Editing a nanobody against a bacterial histidine kinase

The surface this nanobody covers is a patch of strands and neighbouring helices on a histidine kinase from Alphaproteobacteria. It offers exposed backbone, hydrophobic side chains and a scattering of charges.

The target sequence, which may be a single domain of the protein: MSDKKELDVNAMPPSATELRQEVKKRESEEAKKQAKAKSVQEQKIADFAEDFLKNHVGEADILAVRRAVAAAVENGKFEAMVYTFSSDLCSDSGRAINSGDKSWPDTLQGKAKEFYDRYQKFGKPQGFRLKAMIISFPNGMPGDVGFFLNWGSDLGS

The starting nanobody: QVQLVESGGGLVQAGGSLRLSCAVSGRTSSSSVYGWFRQAPGKEREFVATISSIGDDTLYADSVKGRFTISRDTAKNMVFLQMNSLKIEDTALYYCAVAPPYYGFIPYEPDDYNYWGQGTQVTVSS

Residues are numbered sequentially along each chain, without an antibody numbering scheme. Every complex here is a computed model and every binding outcome a prediction, with nothing measured.

At the start, the binder's CDR2 loop lies against target K77 and M81, while its CDR3 loop runs along the strand around target T84 and reaches the helices. Each design makes one edit to the baseline, meaning the best design so far, and is compared with it.

Binder D56, in CDR2, hydrogen bonds through its backbone to target K77. What consequence does D56M have for binding?

Prediction: Binding becomes weaker. The methionine only grazes K77, and binder G55 and D57 lose their hydrogen bond and salt bridge to that lysine. The edit seems to unsettle the surrounding turn, and it is dropped.

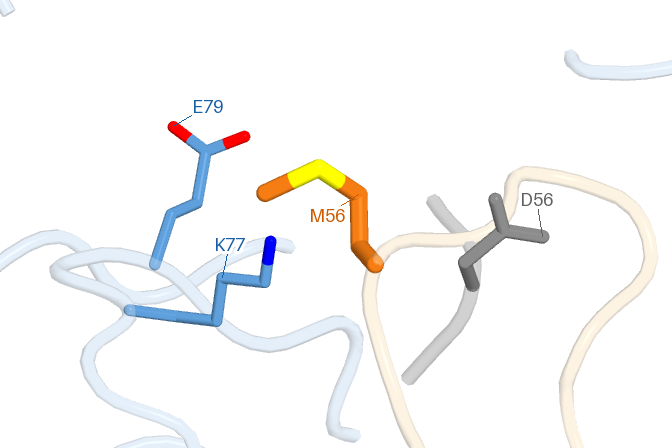
D56M beside target K77 and E79, with the old side chain gray, the new one orange and target residues blue. Dashes in these pictures mark polar contacts in a single prediction; the text counts only contacts that most of the models share.

In CDR3, binder G104 makes backbone hydrogen bonds with target T84. What happens to binding in the G104H variant?

Prediction: It likely goes down sharply. The binder has no reliable placement, so glycine stays. Backbone pairing this close probably leaves little room for a side chain.

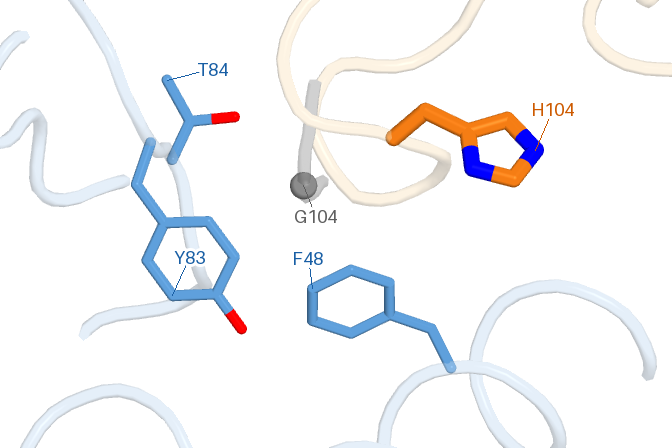
G104H with target F48, Y83 and T84.

Binder Y102, also in CDR3, bonds to target T84 through its backbone too. What's the verdict on Y102L?

Prediction: Unfavourable, with much weaker binding. No convincing complex forms, and the edit is discarded. Leucine has the same backbone groups, which suggests that the tyrosine side chain matters, perhaps by shaping the loop.

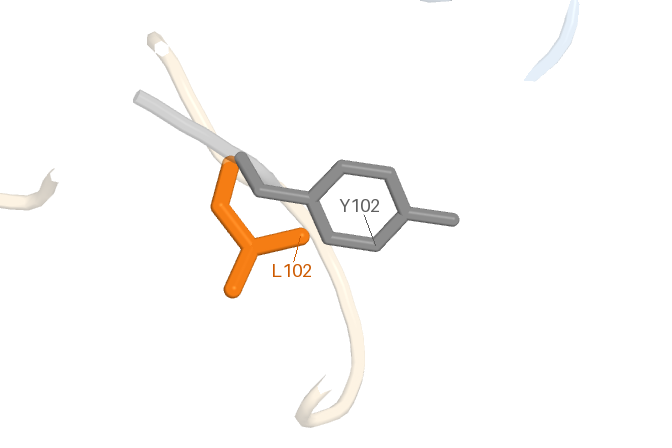
A close-up of Y102L.

Binder D57, in CDR2, forms a salt bridge with target K77 and a hydrogen bond to the backbone of target M81. What does D57W do to binding?

Prediction: Binding becomes far weaker. The binder's position is uncertain, plausibly because tryptophan is too bulky to fit against the strand. The starting design remains the baseline.

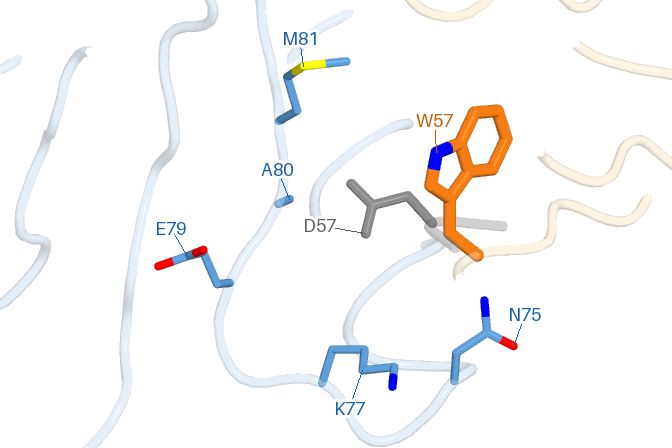
D57W with target N75, K77, E79, A80 and M81.

Binder Y103, in CDR3, rests against target I45, F48, T84, F85, S86 and D144, and hydrogen bonds to D144. What happens in the Y103E variant?

Prediction: Binding likely goes up, and Y103E joins the baseline. Glutamate still touches F48, F85 and S86 and adds a hydrogen bond to the S86 backbone. That bond may outweigh the cost of placing a negative charge near D144.

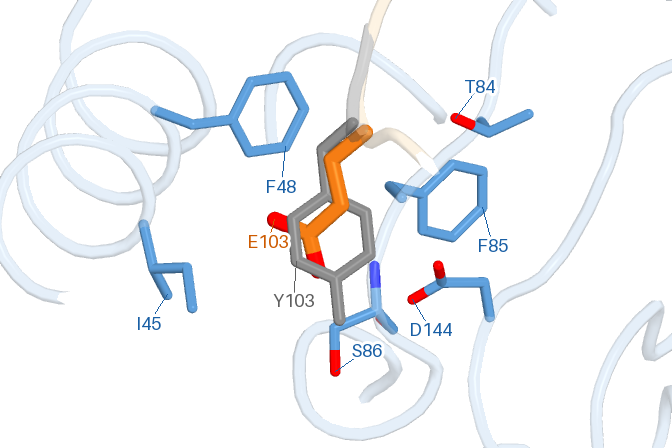
Y103E among target I45, F48, T84, F85, S86 and D144.

Binder S52, in CDR2, has no consistent contact with the target. What's the verdict on S52L?

Prediction: Unfavourable, with weaker binding. Leucine just brushes target M81, while binder I54 loses its packing there. The larger side chain may displace a useful neighbour, and serine is kept.

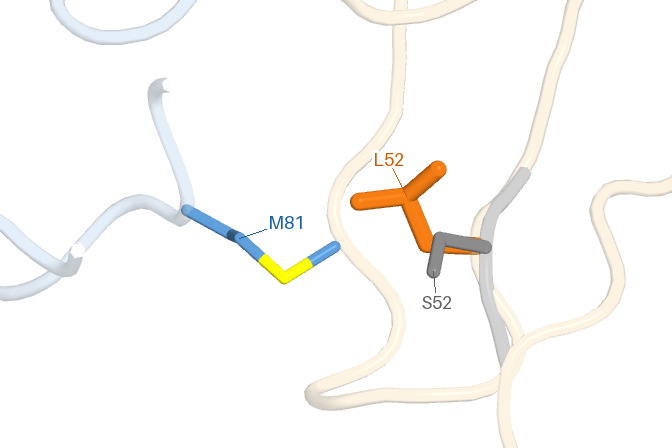
S52L near target M81.

In the current baseline, binder S31 of CDR1 hydrogen bonds to the backbone of target I135. What consequence does S31T have?

Prediction: Essentially none; binding is about the same. Threonine leans against I135 in place of the hydrogen bond, apparently an even trade. The edit is not carried forward.

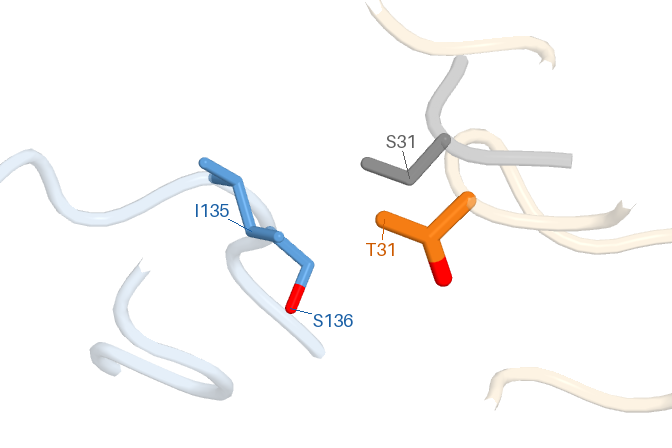
S31T beside target I135 and S136.

Binder Y102 now lies against target M81 and T84, as well as making its backbone bond to T84. What happens to binding with Y102F?

Prediction: It likely goes down, so tyrosine stays. Phenylalanine lacks only the hydroxyl and keeps the same contacts, which therefore don't explain the loss.

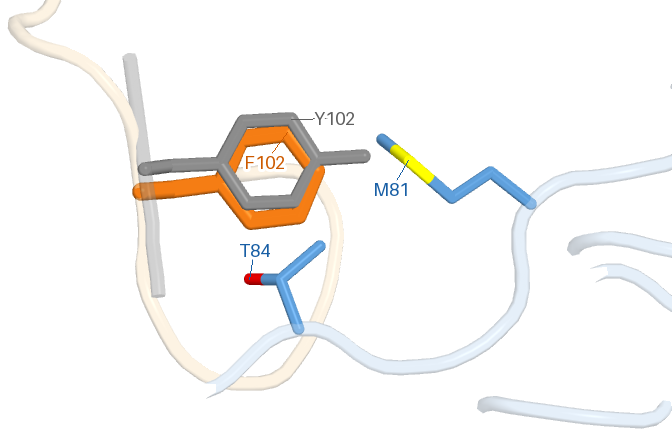
Y102F with target M81 and T84.

Binder D57 still pairs with target K77 and bonds to the M81 backbone. What's the verdict on D57R?

Prediction: Strongly unfavourable, with far weaker binding. No dependable arrangement emerges, and the baseline holds. Arginine is probably too long for this spot, and its positive charge may also repel K77.

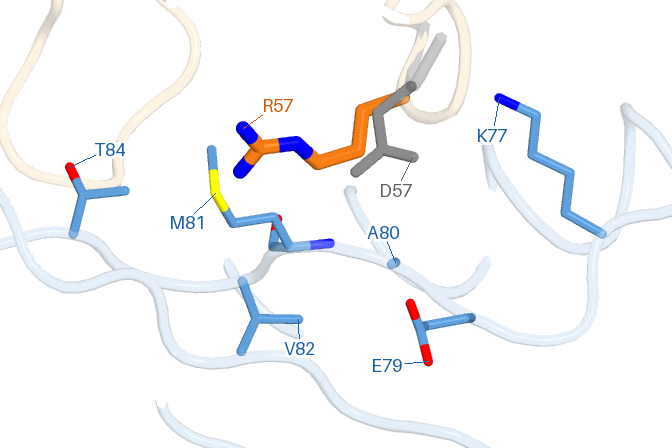
D57R overlaid on the baseline pose, with target K77, E79, A80, M81, V82 and T84.

Late in CDR3, binder D112 forms a salt bridge with K44 on a target helix. How does D112H affect binding?

Prediction: Binding becomes much weaker. The complex is no longer well defined, and the edit is set aside. A mostly neutral histidine is presumably a poor partner for the lysine.

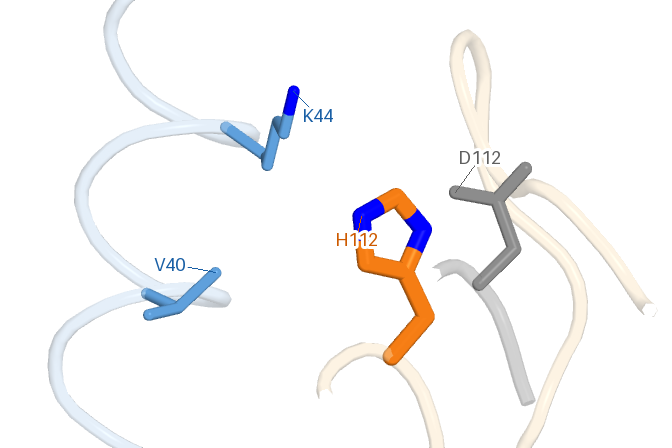
D112H near target V40 and K44.

Back at binder Y102, the contacts are with target M81 and T84. What happens in the Y102G variant?

Prediction: Binding likely falls steeply. The binder cannot be placed with confidence. Glycine removes the ring and may loosen the loop; together with leucine and phenylalanine, it suggests that the whole tyrosine is useful. Y102 is retained.

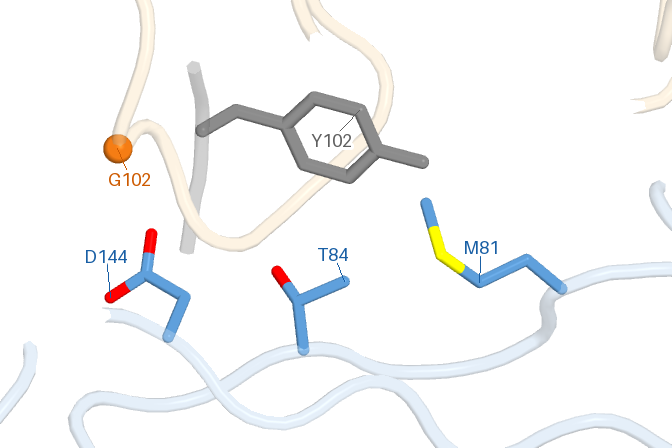
Y102G overlaid on the baseline pose, with target M81, T84 and D144.

Binder E103 touches target F48, F85 and S86, bonds to the S86 backbone and sits near the like charge of D144. What's the verdict on E103A?

Prediction: Unfavourable by a wide margin. There is no clear binding mode, and glutamate stays. Alanine removes the charge repulsion, but is probably too short to supply the packing and hydrogen bonding that both tyrosine and glutamate offer.

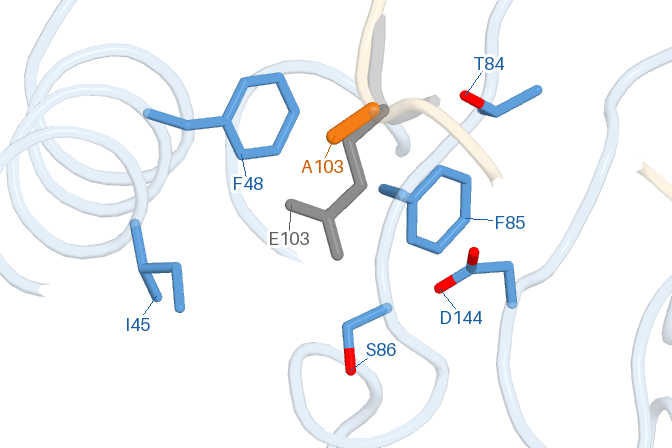
E103A among target I45, F48, T84, F85, S86 and D144.

Binder D112 remains paired with target K44. What consequence does D112S have for binding?

Prediction: Binding becomes far weaker. The model gives no trustworthy complex, and the baseline is unchanged. A small polar residue fares poorly just as histidine does, pointing to the negative charge as the likely requirement.

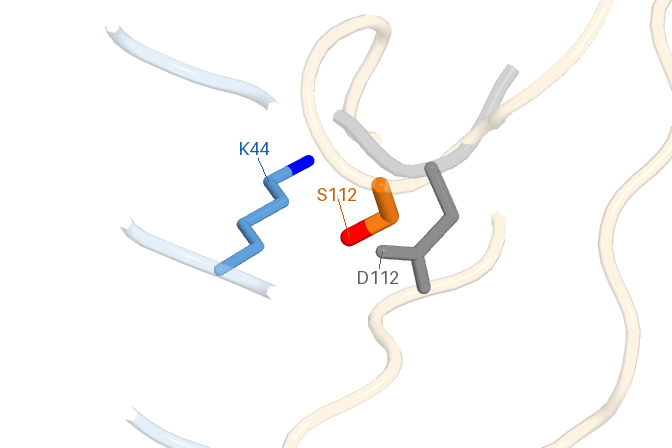
D112S beside target K44.

Binder D57 has its salt bridge to target K77 and its hydrogen bond to the M81 backbone. What happens to binding in the D57A variant?

Prediction: It likely goes up, and D57A is carried forward with Y103E. Alanine nestles against M81. Binder framework residue Y60 gains packing with target A71 and N75, plus a hydrogen bond to N75. In exchange, binder I54 leaves target M81 and F148, and binder G55 loses its bond to K77.

The salt bridge thus appears dispensable. Given the tryptophan and arginine results, small size may be what counts, letting this side of the binder settle toward the helix.

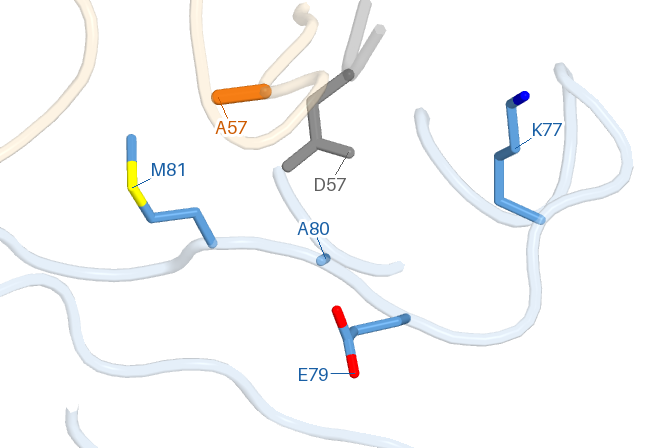
D57A with target K77, E79, A80 and M81.

Binder P100, in CDR3, sits against Q41 on a target helix. What's the verdict on P100L?

Prediction: Unfavourable, with much weaker binding. Leucine only skims target Q41 and K44, and the binder shifts. New contacts appear, including a salt bridge from binder K65 to target E74, but binder A57 comes off M81, and Y60 loses its A71 packing and N75 hydrogen bond. Proline's rigidity probably helps orient the binder, and it is kept.

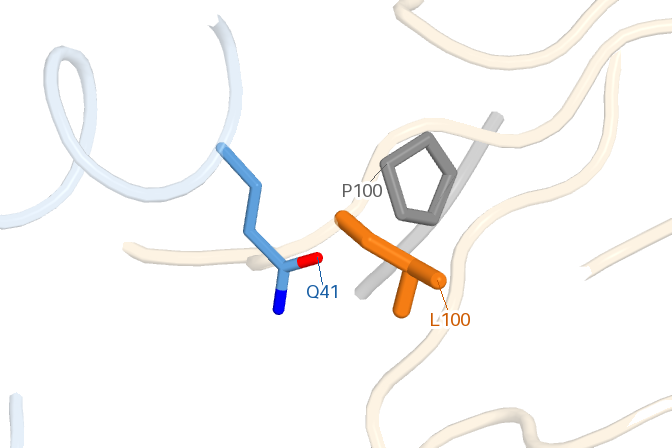
P100L next to target Q41.

Binder T58, in CDR2, hydrogen bonds to target N75. What does T58M do to binding?

Prediction: Binding becomes stronger, and T58M enters the baseline. Methionine lies across target A71, A72 and N75, where its flexible, nonpolar chain likely suits the small alanines. Binder D56 gains a backbone-to-backbone bond with target M81 and contact with F148, and the backbone of binder I70 bonds to N75. Binder I54 loses touch with target I135.

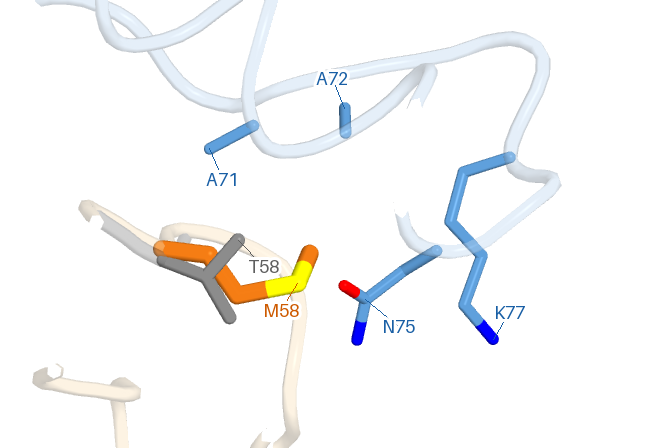
T58M with target A71, A72, N75 and K77.

Binder G104 continues to pair with the backbone of target T84. What happens in the G104R variant?

Prediction: Binding likely drops a long way. The binder finds no credible position, and the edit is left out. As with histidine, the side chain probably keeps the two backbones apart.

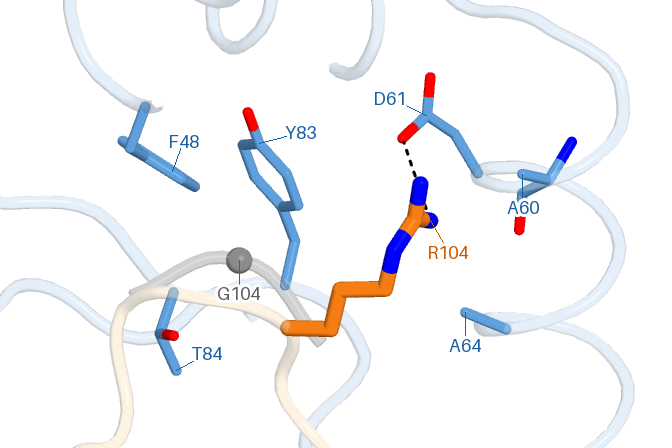
G104R with target F48, A60, D61, A64, Y83 and T84.

The best design overall combines Y103E, D57A and T58M. It is predicted to bind far better than the starting nanobody, and its interface is modelled with confidence.

Its sequence: QVQLVESGGGLVQAGGSLRLSCAVSGRTSSSSVYGWFRQAPGKEREFVATISSIGDAMLYADSVKGRFTISRDTAKNMVFLQMNSLKIEDTALYYCAVAPPYEGFIPYEPDDYNYWGQGTQVTVSS

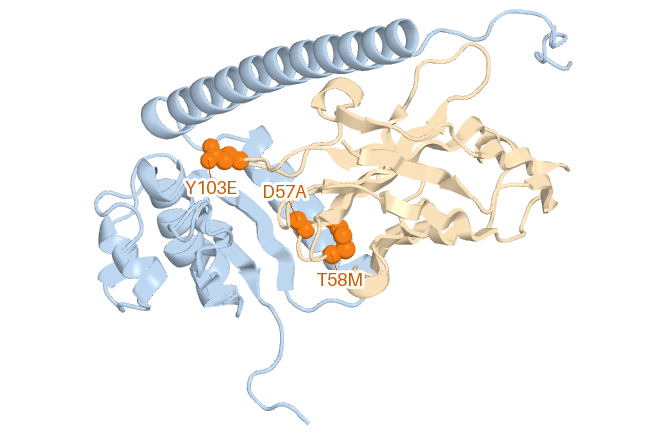
The final complex, with the target pale blue, the binder pale orange and the side chains changed from the start as orange spheres.

So what does this target want? The predictions favour backbone hydrogen bonds along its strand, from binder D56 to target M81 and from binder Y102 and G104 to target T84. Of the residues tried, tyrosine does best at 102 and glycine at 104. Position 103 seems to need reach and a hydrogen bonding group, with glutamate preferred despite nearby target D144. Binder 112 favours a negative charge facing target K44, and 100 favours proline. Binder F105 covers target D61, A64, Y83 and F115, though no edit tests it.

On the CDR2 side, the predictions favour a small residue at binder 57 against target M81, and a longer hydrophobic one at 58 over target A71 and A72. Binder L59, Y60 and I70 add contacts along that same helix, from R67 to N75. The models argue against bulk at binder 52, 57 and 104, methionine at 56, leucine at 100, trimming the side chain at 102, cutting 103 back to alanine, and removing the charge at 112.